The target is major sperm protein from Trichuris, possibly a single domain of it.

Target sequence: MANFAADERDLLNMVNIYCKKLKFKPSYNVSRREFIRLTNPTDRMIGFKVKTTRLQQLYTNPPYGVLKPKRGIYVQVGFKKLLGDFDLKPDRLTVCLCIVPYSKENMKPSTFWKTCTPSIVRNFTIEVEYDPAIEGTPPAREPPPPPPPPTGPPKKIKEEEEDEEEASE

Starting minibinder: NLKDKGKVQPDLTDEQFEEDKKYALELSELLAKKYPDDEEKYNKKIRGMQPYSVKILKELIKYYKSQ

The predicted pose of the binder on its target:
């Protein structure tokens, strides 16, 4: 009896994700950066997407993409410099993995993630801790800000900045 | 073709990744210094450096140090 979801989960469990924990020293002076690595030892294309529990402060670049068969990728983890009070509670990054269907292997990763609703069958959690010895001092207290002007809509994806995957290869 | 066997690259050991990460982090710091107020350009350069071997990372570090 075949269980296709269990088979996909078994394949996705072969993806090696290094590391399981990150630590940042928060700073009012500088942003901090780390890398994680995802490695796809399978013969399938694997989609990945990274969620964060503190999006305004802790992010990845790229935030999503595709792992070709037998390839790996470095994903940068960024921690922005502090602008105000910072809660030292730990965070998490969640690497969400899916199998790219054969019919969609020729899509650009940005198109795949924007137009498809992939079935996420594997999540991997990376713990993020903070050194309580925060570097620098908060900026001087500001007066209450004026109401923000209307922001434009979220930027639409523009090719030159949003990066279609430049086909190397 | 190509008898291109590049399709199989062995996984890095944890030790190899830690070594490669040192160079990737160093390069990322040089890029941050070069584009301190242009986050979009920095992020584009970071995405464009993947995936590199340690040899290429070292060459890029040398290039950006000379800038």
């Amino acid at each position: 009896m075949a269980n296709f979801a269990a088979d996909e989960r078994d394949l996705l469990n072969m993806v090696n994700i290094y590391c399981k924990k990150l630590k940042f020293k928060p700073s009012y002076n500088v942003s901090r950066r780390e890398f994680i690595r995802l490695t796809n030892p399978t013969d399938r294309m694997i989609g990945f997407k990274v969620k964060t529990t503190r999006l305004q402060q802790l992010y990845t670049n790229p935030p999503y993409g595709v792992l070709k068969p037998k390839r790996g990728i470095y994903v940068q983890v960024g921690f922005k410099k502090l602008l105000g009070d910072f809660d030292l509670k730990p965070d998490r990054l969640t690497v969400c993995l899916c199998i790219v269907p054969y019919s969609k292997e020729n899509m650009k990763p940005s198109t795949f993630w924007k137009t498809c609703t992939p079935s996420i069958v594997r999540n991997f959690t990376i713990e993020v801790e903070y050194d309580p010895a925060i570097e620098g001092t908060p900026p001087a207290r500001e007066p209450p800000p004026p109401p923000p002007p209307p922001t434009g809509p979220p930027k639409k994806i523009k090719e030159e900045e949003e990066d279609e995957e430049e086909a190397s290869e | 073709n190509l008898k291109d066997k590049g399709k199989v690259q062995p996984d890095l050991t944890d030790e190899q990744f830690e070594e490669d990460k040192k160079y990737a982090l160093e390069l990322s710091e040089l890029l941050a210094k070069k584009y301190p107020d242009d986050e979009e350009k920095y992020n584009k350069k970071i995405r464009g450096m993947q995936p590199y071997s340690v040899k290429i990372l070292k060459e890029l570090i040398k290039y950006y140090k000379s800038q």

All structures here are computed, and every change in binding reflects a model's assessment of the interface, with nothing measured.

The first variant, Glu39Leu in the binder's second helix, is predicted to destabilize the complex severely. Glu39 has no consistent target contact in the starting design, yet with leucine the model cannot place the binder reliably. The contacts don't explain this, and the starting sequence remains the working design.

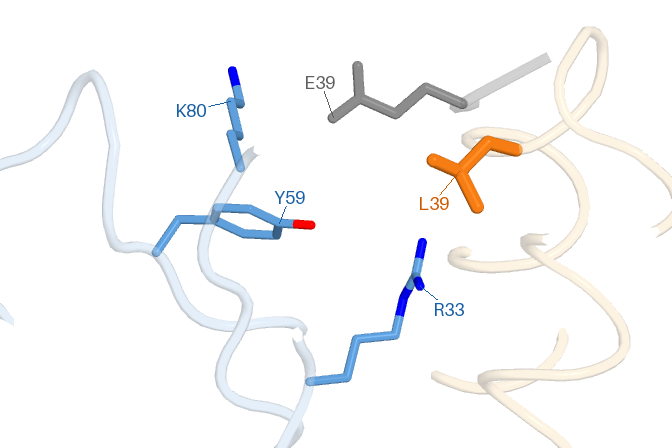
Glu39Leu laid onto the earlier pose near target Arg33, Tyr59 and Lys80, with the old side chain gray, the new one orange and target residues blue. Only one of the repeated predictions is pictured each time, with dashes for its possible hydrogen bonds; a bond that most other predictions lack is treated as absent in the text.

Lys21Met with Glu29Ser, both in the first helix, ranks worse. Lys21 forms a salt bridge with target Glu34, and Glu29 forms one with target Arg33. Methionine keeps the lysine's contact with target Phe35 and adds Tyr74, but has no charge, while serine makes no lasting contact. The binder also shifts. Losing the charge pairs is a likely cause, though the two substitutions can't be judged separately.

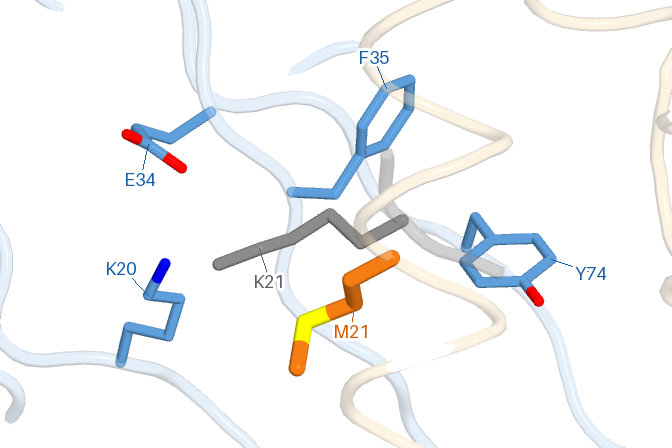
Lys21Met with target Lys20, Glu34, Phe35 and Tyr74.

Phe17Leu with Ser28Phe gives weaker predicted binding. In the first helix, Phe17 lies against target Tyr18, Ile36, Arg37 and Tyr74, whereas the smaller leucine only grazes Tyr18 and Arg37. Phe28 keeps the serine's contact with target Phe35 and reaches Tyr74, but the binder moves, and its Lys21 and Ala24 come off Phe35. Either lost bulk at 17 or added bulk at 28 could be responsible.

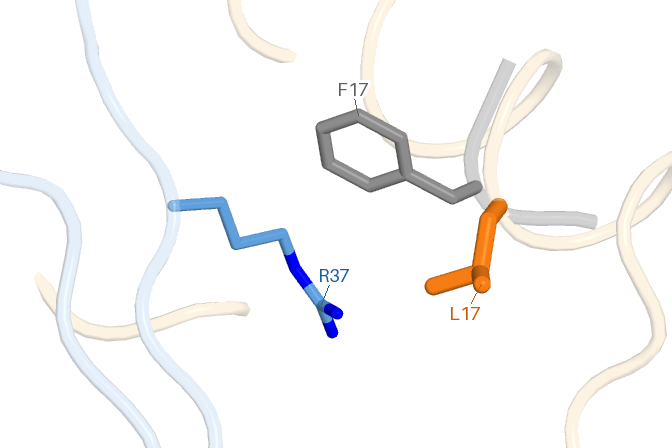
Phe17Leu beside target Arg37, with the old binder laid onto the new pose.

Pro10Ile, in the loop before the first helix, is predicted to stabilize the complex. Proline has no persistent contact here, but isoleucine rests against target Thr39, Pro41 and Arg71, and in the adjusted pose binder Phe17 reaches target Phe35. A branched hydrophobic side chain probably suits the proline ring and the nonpolar parts of threonine and arginine. Removing the binder's proline also frees a backbone NH for hydrogen bonding. This becomes the working design.

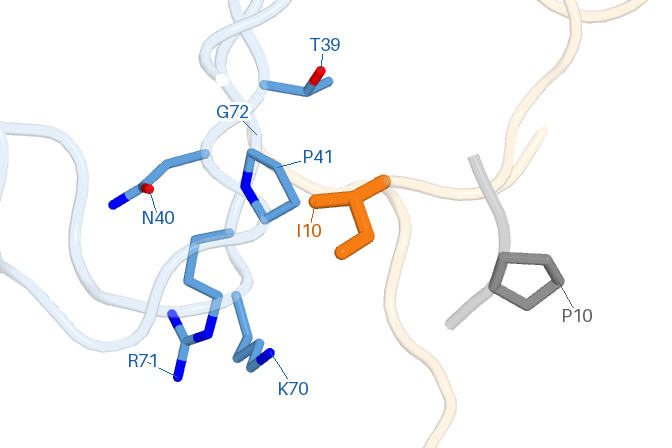
Pro10Ile among target Thr39, Asn40, Pro41, Lys70, Arg71 and Gly72, with the old binder laid onto the new pose.

Pro51Thr, in the loop after the second helix, leaves predicted binding about the same. Proline makes no regular contact, and threonine just brushes target Gly72. Elsewhere, the binder's N-terminal loop gains backbone hydrogen bonds to target Thr39 and Tyr18 while giving one up at Arg37, which may amount to an even trade. The working design keeps Pro51.

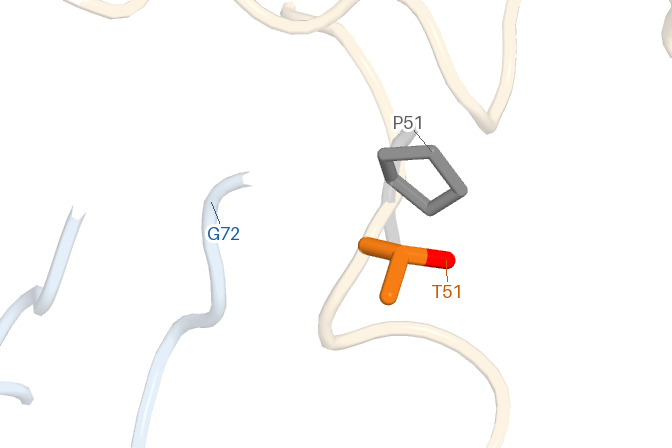
Pro51Thr next to target Gly72.

With Glu18Lys in the first helix, the design ranks worse. Glutamate sits against target Tyr18 and hydrogen-bonds to it, while lysine finds no stable partner. Neighboring contacts between binder Asp14 and target Tyr18, and between binder Phe17 and target Phe35, also disappear. The lost hydrogen bond may matter, as may putting a positive charge near target Lys20.

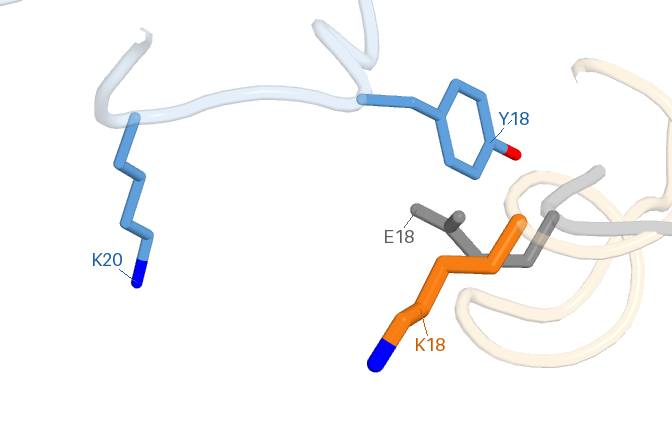
Glu18Lys with target Tyr18 and Lys20.

Phe17Tyr is predicted to destabilize the complex. Phenylalanine in the working design touches target Tyr18, Phe35, Ile36, Arg37 and Tyr74. Tyrosine retains only Tyr18 and Arg37, and the binder shifts. The added hydroxyl appears to fit poorly in this largely nonpolar site, where burying it would call for a hydrogen-bond partner.

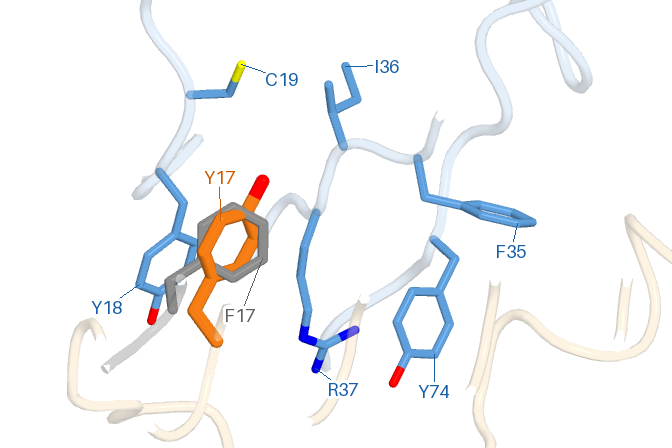
Phe17Tyr with target Tyr18, Cys19, Phe35, Ile36, Arg37 and Tyr74.

Predicted binding is much weaker for Phe17Gln. Of the ring's contacts, glutamine preserves only target Tyr18, and a new salt bridge from binder Asp20 to target Arg37 doesn't make up the difference. Together with the tyrosine result, this suggests the site needs a broad, wholly nonpolar side chain. Phe17 stays.

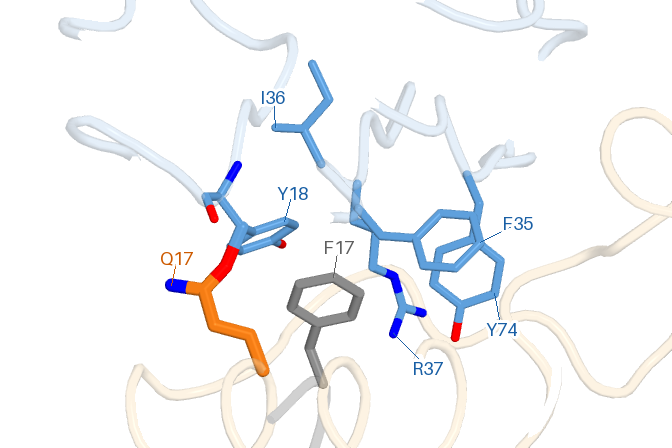
Phe17Gln with target Tyr18, Phe35, Ile36, Arg37 and Tyr74.

Asp20Gly ranks worse. Both residues only skim target Tyr74, so the direct contact explains little. Glycine tends to loosen a helix, however, and this position lies in the first helix between Phe17 and Lys21. That could be why binder Phe17 loses target Phe35 and the preceding loop loses contacts with target Arg37 and Thr39.

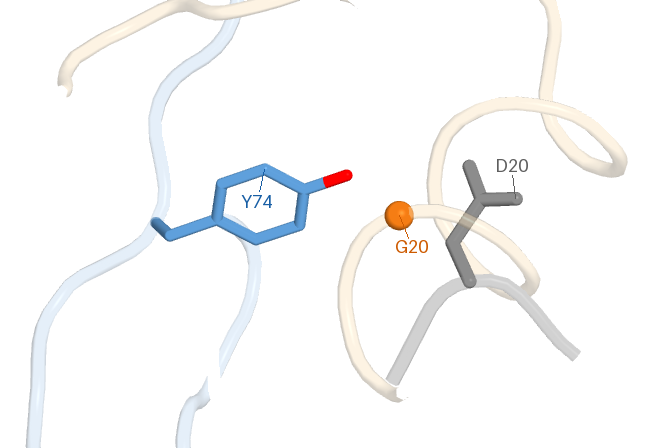
Asp20Gly beside target Tyr74.

Tyr42Asp, in the second helix, is predicted to destabilize the complex greatly. Tyrosine lies along target Arg33 and hydrogen-bonds to both Arg33 and Gln76. With aspartate, the model finds no dependable binding arrangement. A negative charge might seem a good match for arginine, but aspartate is probably too short to replace the hydroxyl's bonds, and it offers no ring for the arginine to lean on.

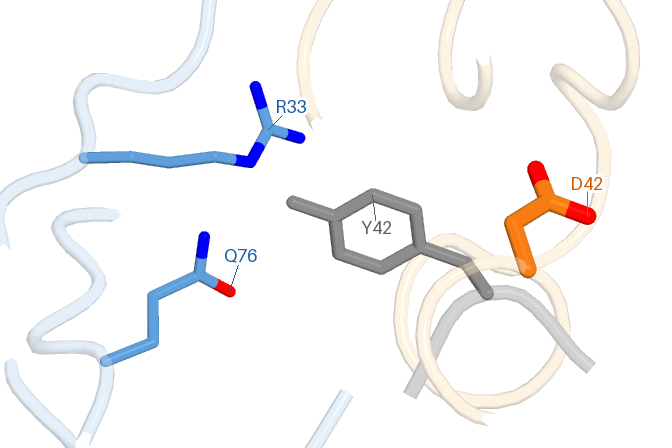
Tyr42Asp laid onto the earlier pose, with target Arg33 and Gln76.

Ala24Val together with Gln50Leu gives stronger predicted binding. Valine, in the first helix, meets the same target Phe35 and Tyr74 as alanine, with more nonpolar surface. Leucine, just past the second helix, keeps the glutamine's contacts with target Ile73 and Tyr74, adds Phe35, and makes a main-chain hydrogen bond with Tyr74. Binder Ile10 and Leu12 also gain backbone bonds to target Tyr18, although Phe17 leaves Phe35. Better hydrophobic cover for the Phe35 and Tyr74 rings is a plausible explanation, but neither substitution can be credited alone. Both enter the working design.

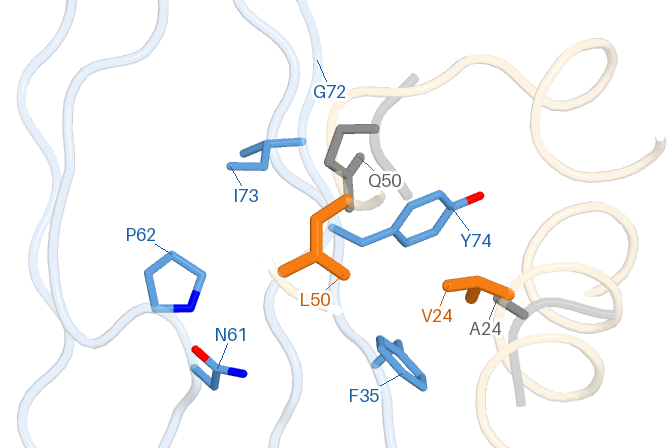
Gln50Leu and Ala24Val with target Phe35, Asn61, Pro62, Gly72, Ile73 and Tyr74.

Glu18Arg ranks far worse. In this background the glutamate only lightly contacts target Lys20, and arginine makes no sustained contact, while binder Ile10 loses its backbone bond to target Thr39 and its contact with Lys70. Since Glu18 no longer bonds to target Tyr18, that bond can't explain both failures here. Lysine and arginine each reverse the charge near target Lys20, so electrostatics is the more consistent inference.

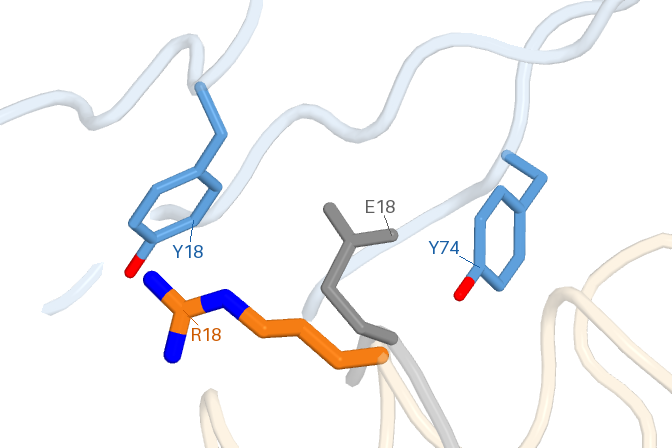
Glu18Arg with target Tyr18 and Tyr74, the old binder laid onto the new pose.

For Phe17Val with Ile46His, predicted binding is far weaker. Phe17 had been against target Tyr18, Ile36 and Arg37, and Ile46, in the second helix, against target Phe35. The variant has no trustworthy pose from which to read new contacts. Valine removes much of a side chain that has already proved sensitive, and histidine brings polarity to a hydrophobic contact, so either could do the damage.

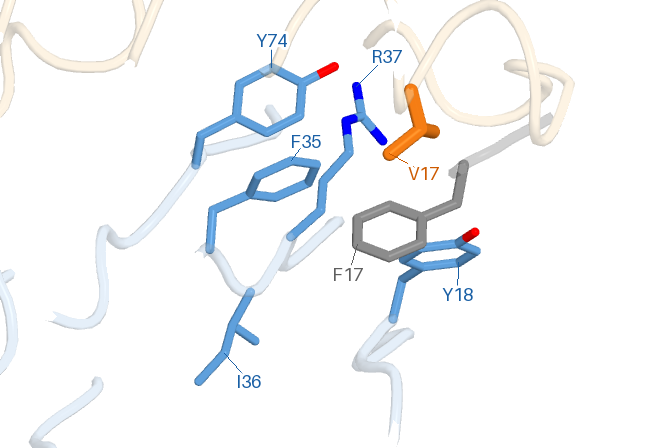
Phe17Val with target Tyr18, Phe35, Ile36, Arg37 and Tyr74.

Pro51Thr, now made alongside Val24 and Leu50, is predicted to stabilize the complex. Where proline only grazes target Gly72 and Ile73, threonine settles against Ile73. Binder Asn43 gains a hydrogen bond to target Asn61, while binder Tyr42 loses its bond to target Arg33. The same substitution was neutral earlier, so its value seems to depend on context, perhaps on how Leu50 positions the loop. Thr51 joins the working design.

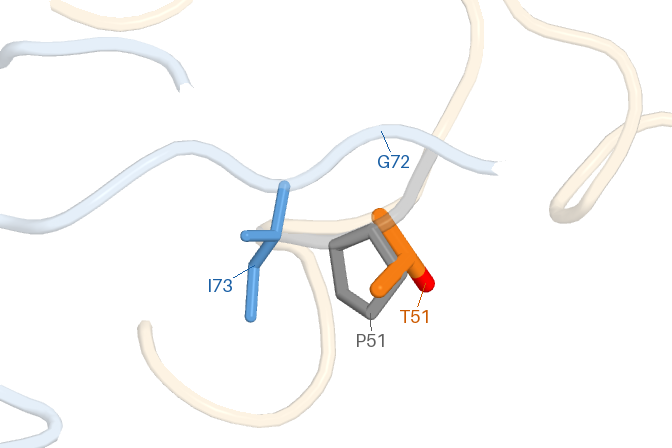
Pro51Thr with target Gly72 and Ile73.

Ser28Asn, in the first helix, ranks much worse. Asparagine keeps the serine's contact with target Phe35 and even adds a hydrogen bond to target Gln76. Farther away, though, binder Ile10 loses its backbone bond to target Asn16 and its contacts with Thr39 and Arg71. The local contacts don't explain the drop. A larger residue here may nudge the binder out of its best fit, which would also agree with the earlier variant containing Ser28Phe.

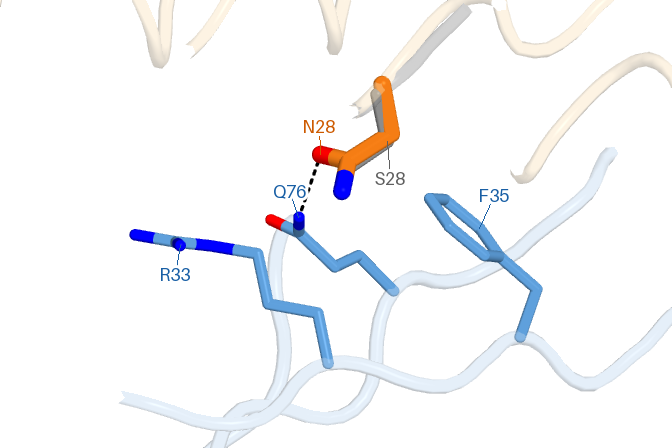
Ser28Asn with target Arg33, Phe35 and Gln76.

Ile10Thr with Leu50Ile weakens predicted binding. Threonine keeps backbone bonds to target Asn16 and Thr39 and picks up a contact with Asn40, but lacks the isoleucine's bond to Tyr18 and its contact with Arg71. Ile50 stays bonded to target Tyr74, but trades Phe35 for Pro62 and Ile73. The hydrogen bonds from binder Asp11 to target Asn16 and from binder Glu39 to target Tyr59 are lost too. Less nonpolar surface at 10 or altered branching at 50 could account for the result, and neither is kept.

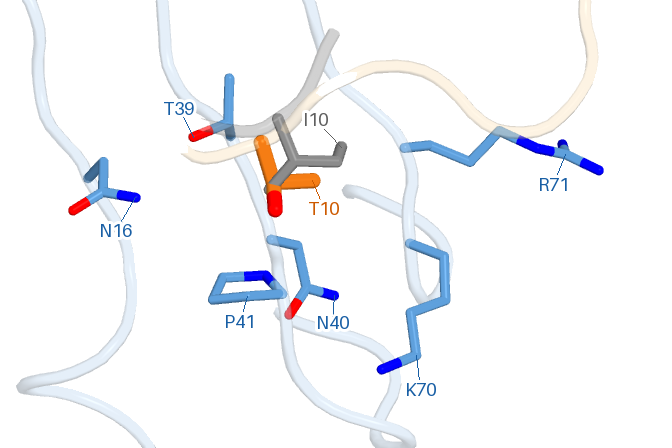
Ile10Thr with target Asn16, Thr39, Asn40, Pro41, Lys70 and Arg71.

The best design overall carries Pro10Ile, Ala24Val, Gln50Leu and Pro51Thr. It ranks far better than the start, and its interface is predicted with confidence.

Final minibinder: NLKDKGKVQIDLTDEQFEEDKKYVLELSELLAKKYPDDEEKYNKKIRGMLTYSVKILKELIKYYKSQ

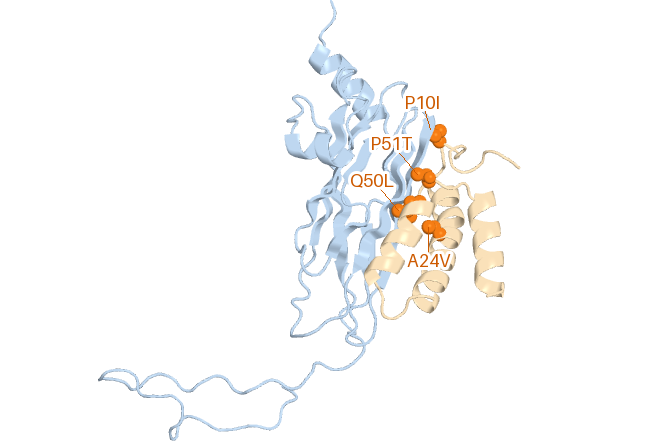
The final complex, with the target pale blue, the binder pale orange and the side chains that differ from the start as orange spheres.

The predictions favor a binder that covers target Phe35 and Tyr74 with hydrophobic side chains. Val24 and Leu50 meet both rings, Leu25, Ile46 and a small Ser28 surround Phe35, and Thr51 extends the contact to Ile73. Position 17 does best as phenylalanine, against target Tyr18, Ile36 and Arg37. The N-terminal loop benefits from isoleucine at 10, which sits by target Thr39, Pro41, Lys70 and Arg71 while its backbone bonds to Asn16, Tyr18 and Thr39.

Around these nonpolar contacts, the favored design pairs Lys21 with target Glu34, Tyr42 with target Arg33 and Gln76, Asn43 and Arg47 with target Asn61, and Glu39 with target Tyr59. The predictions argue against smaller or more polar residues at binder position 17, positive charge at 18, glycine at 20, larger residues at 28, leucine at 39, aspartate at 42, and removing the charges at 21 and 29 together.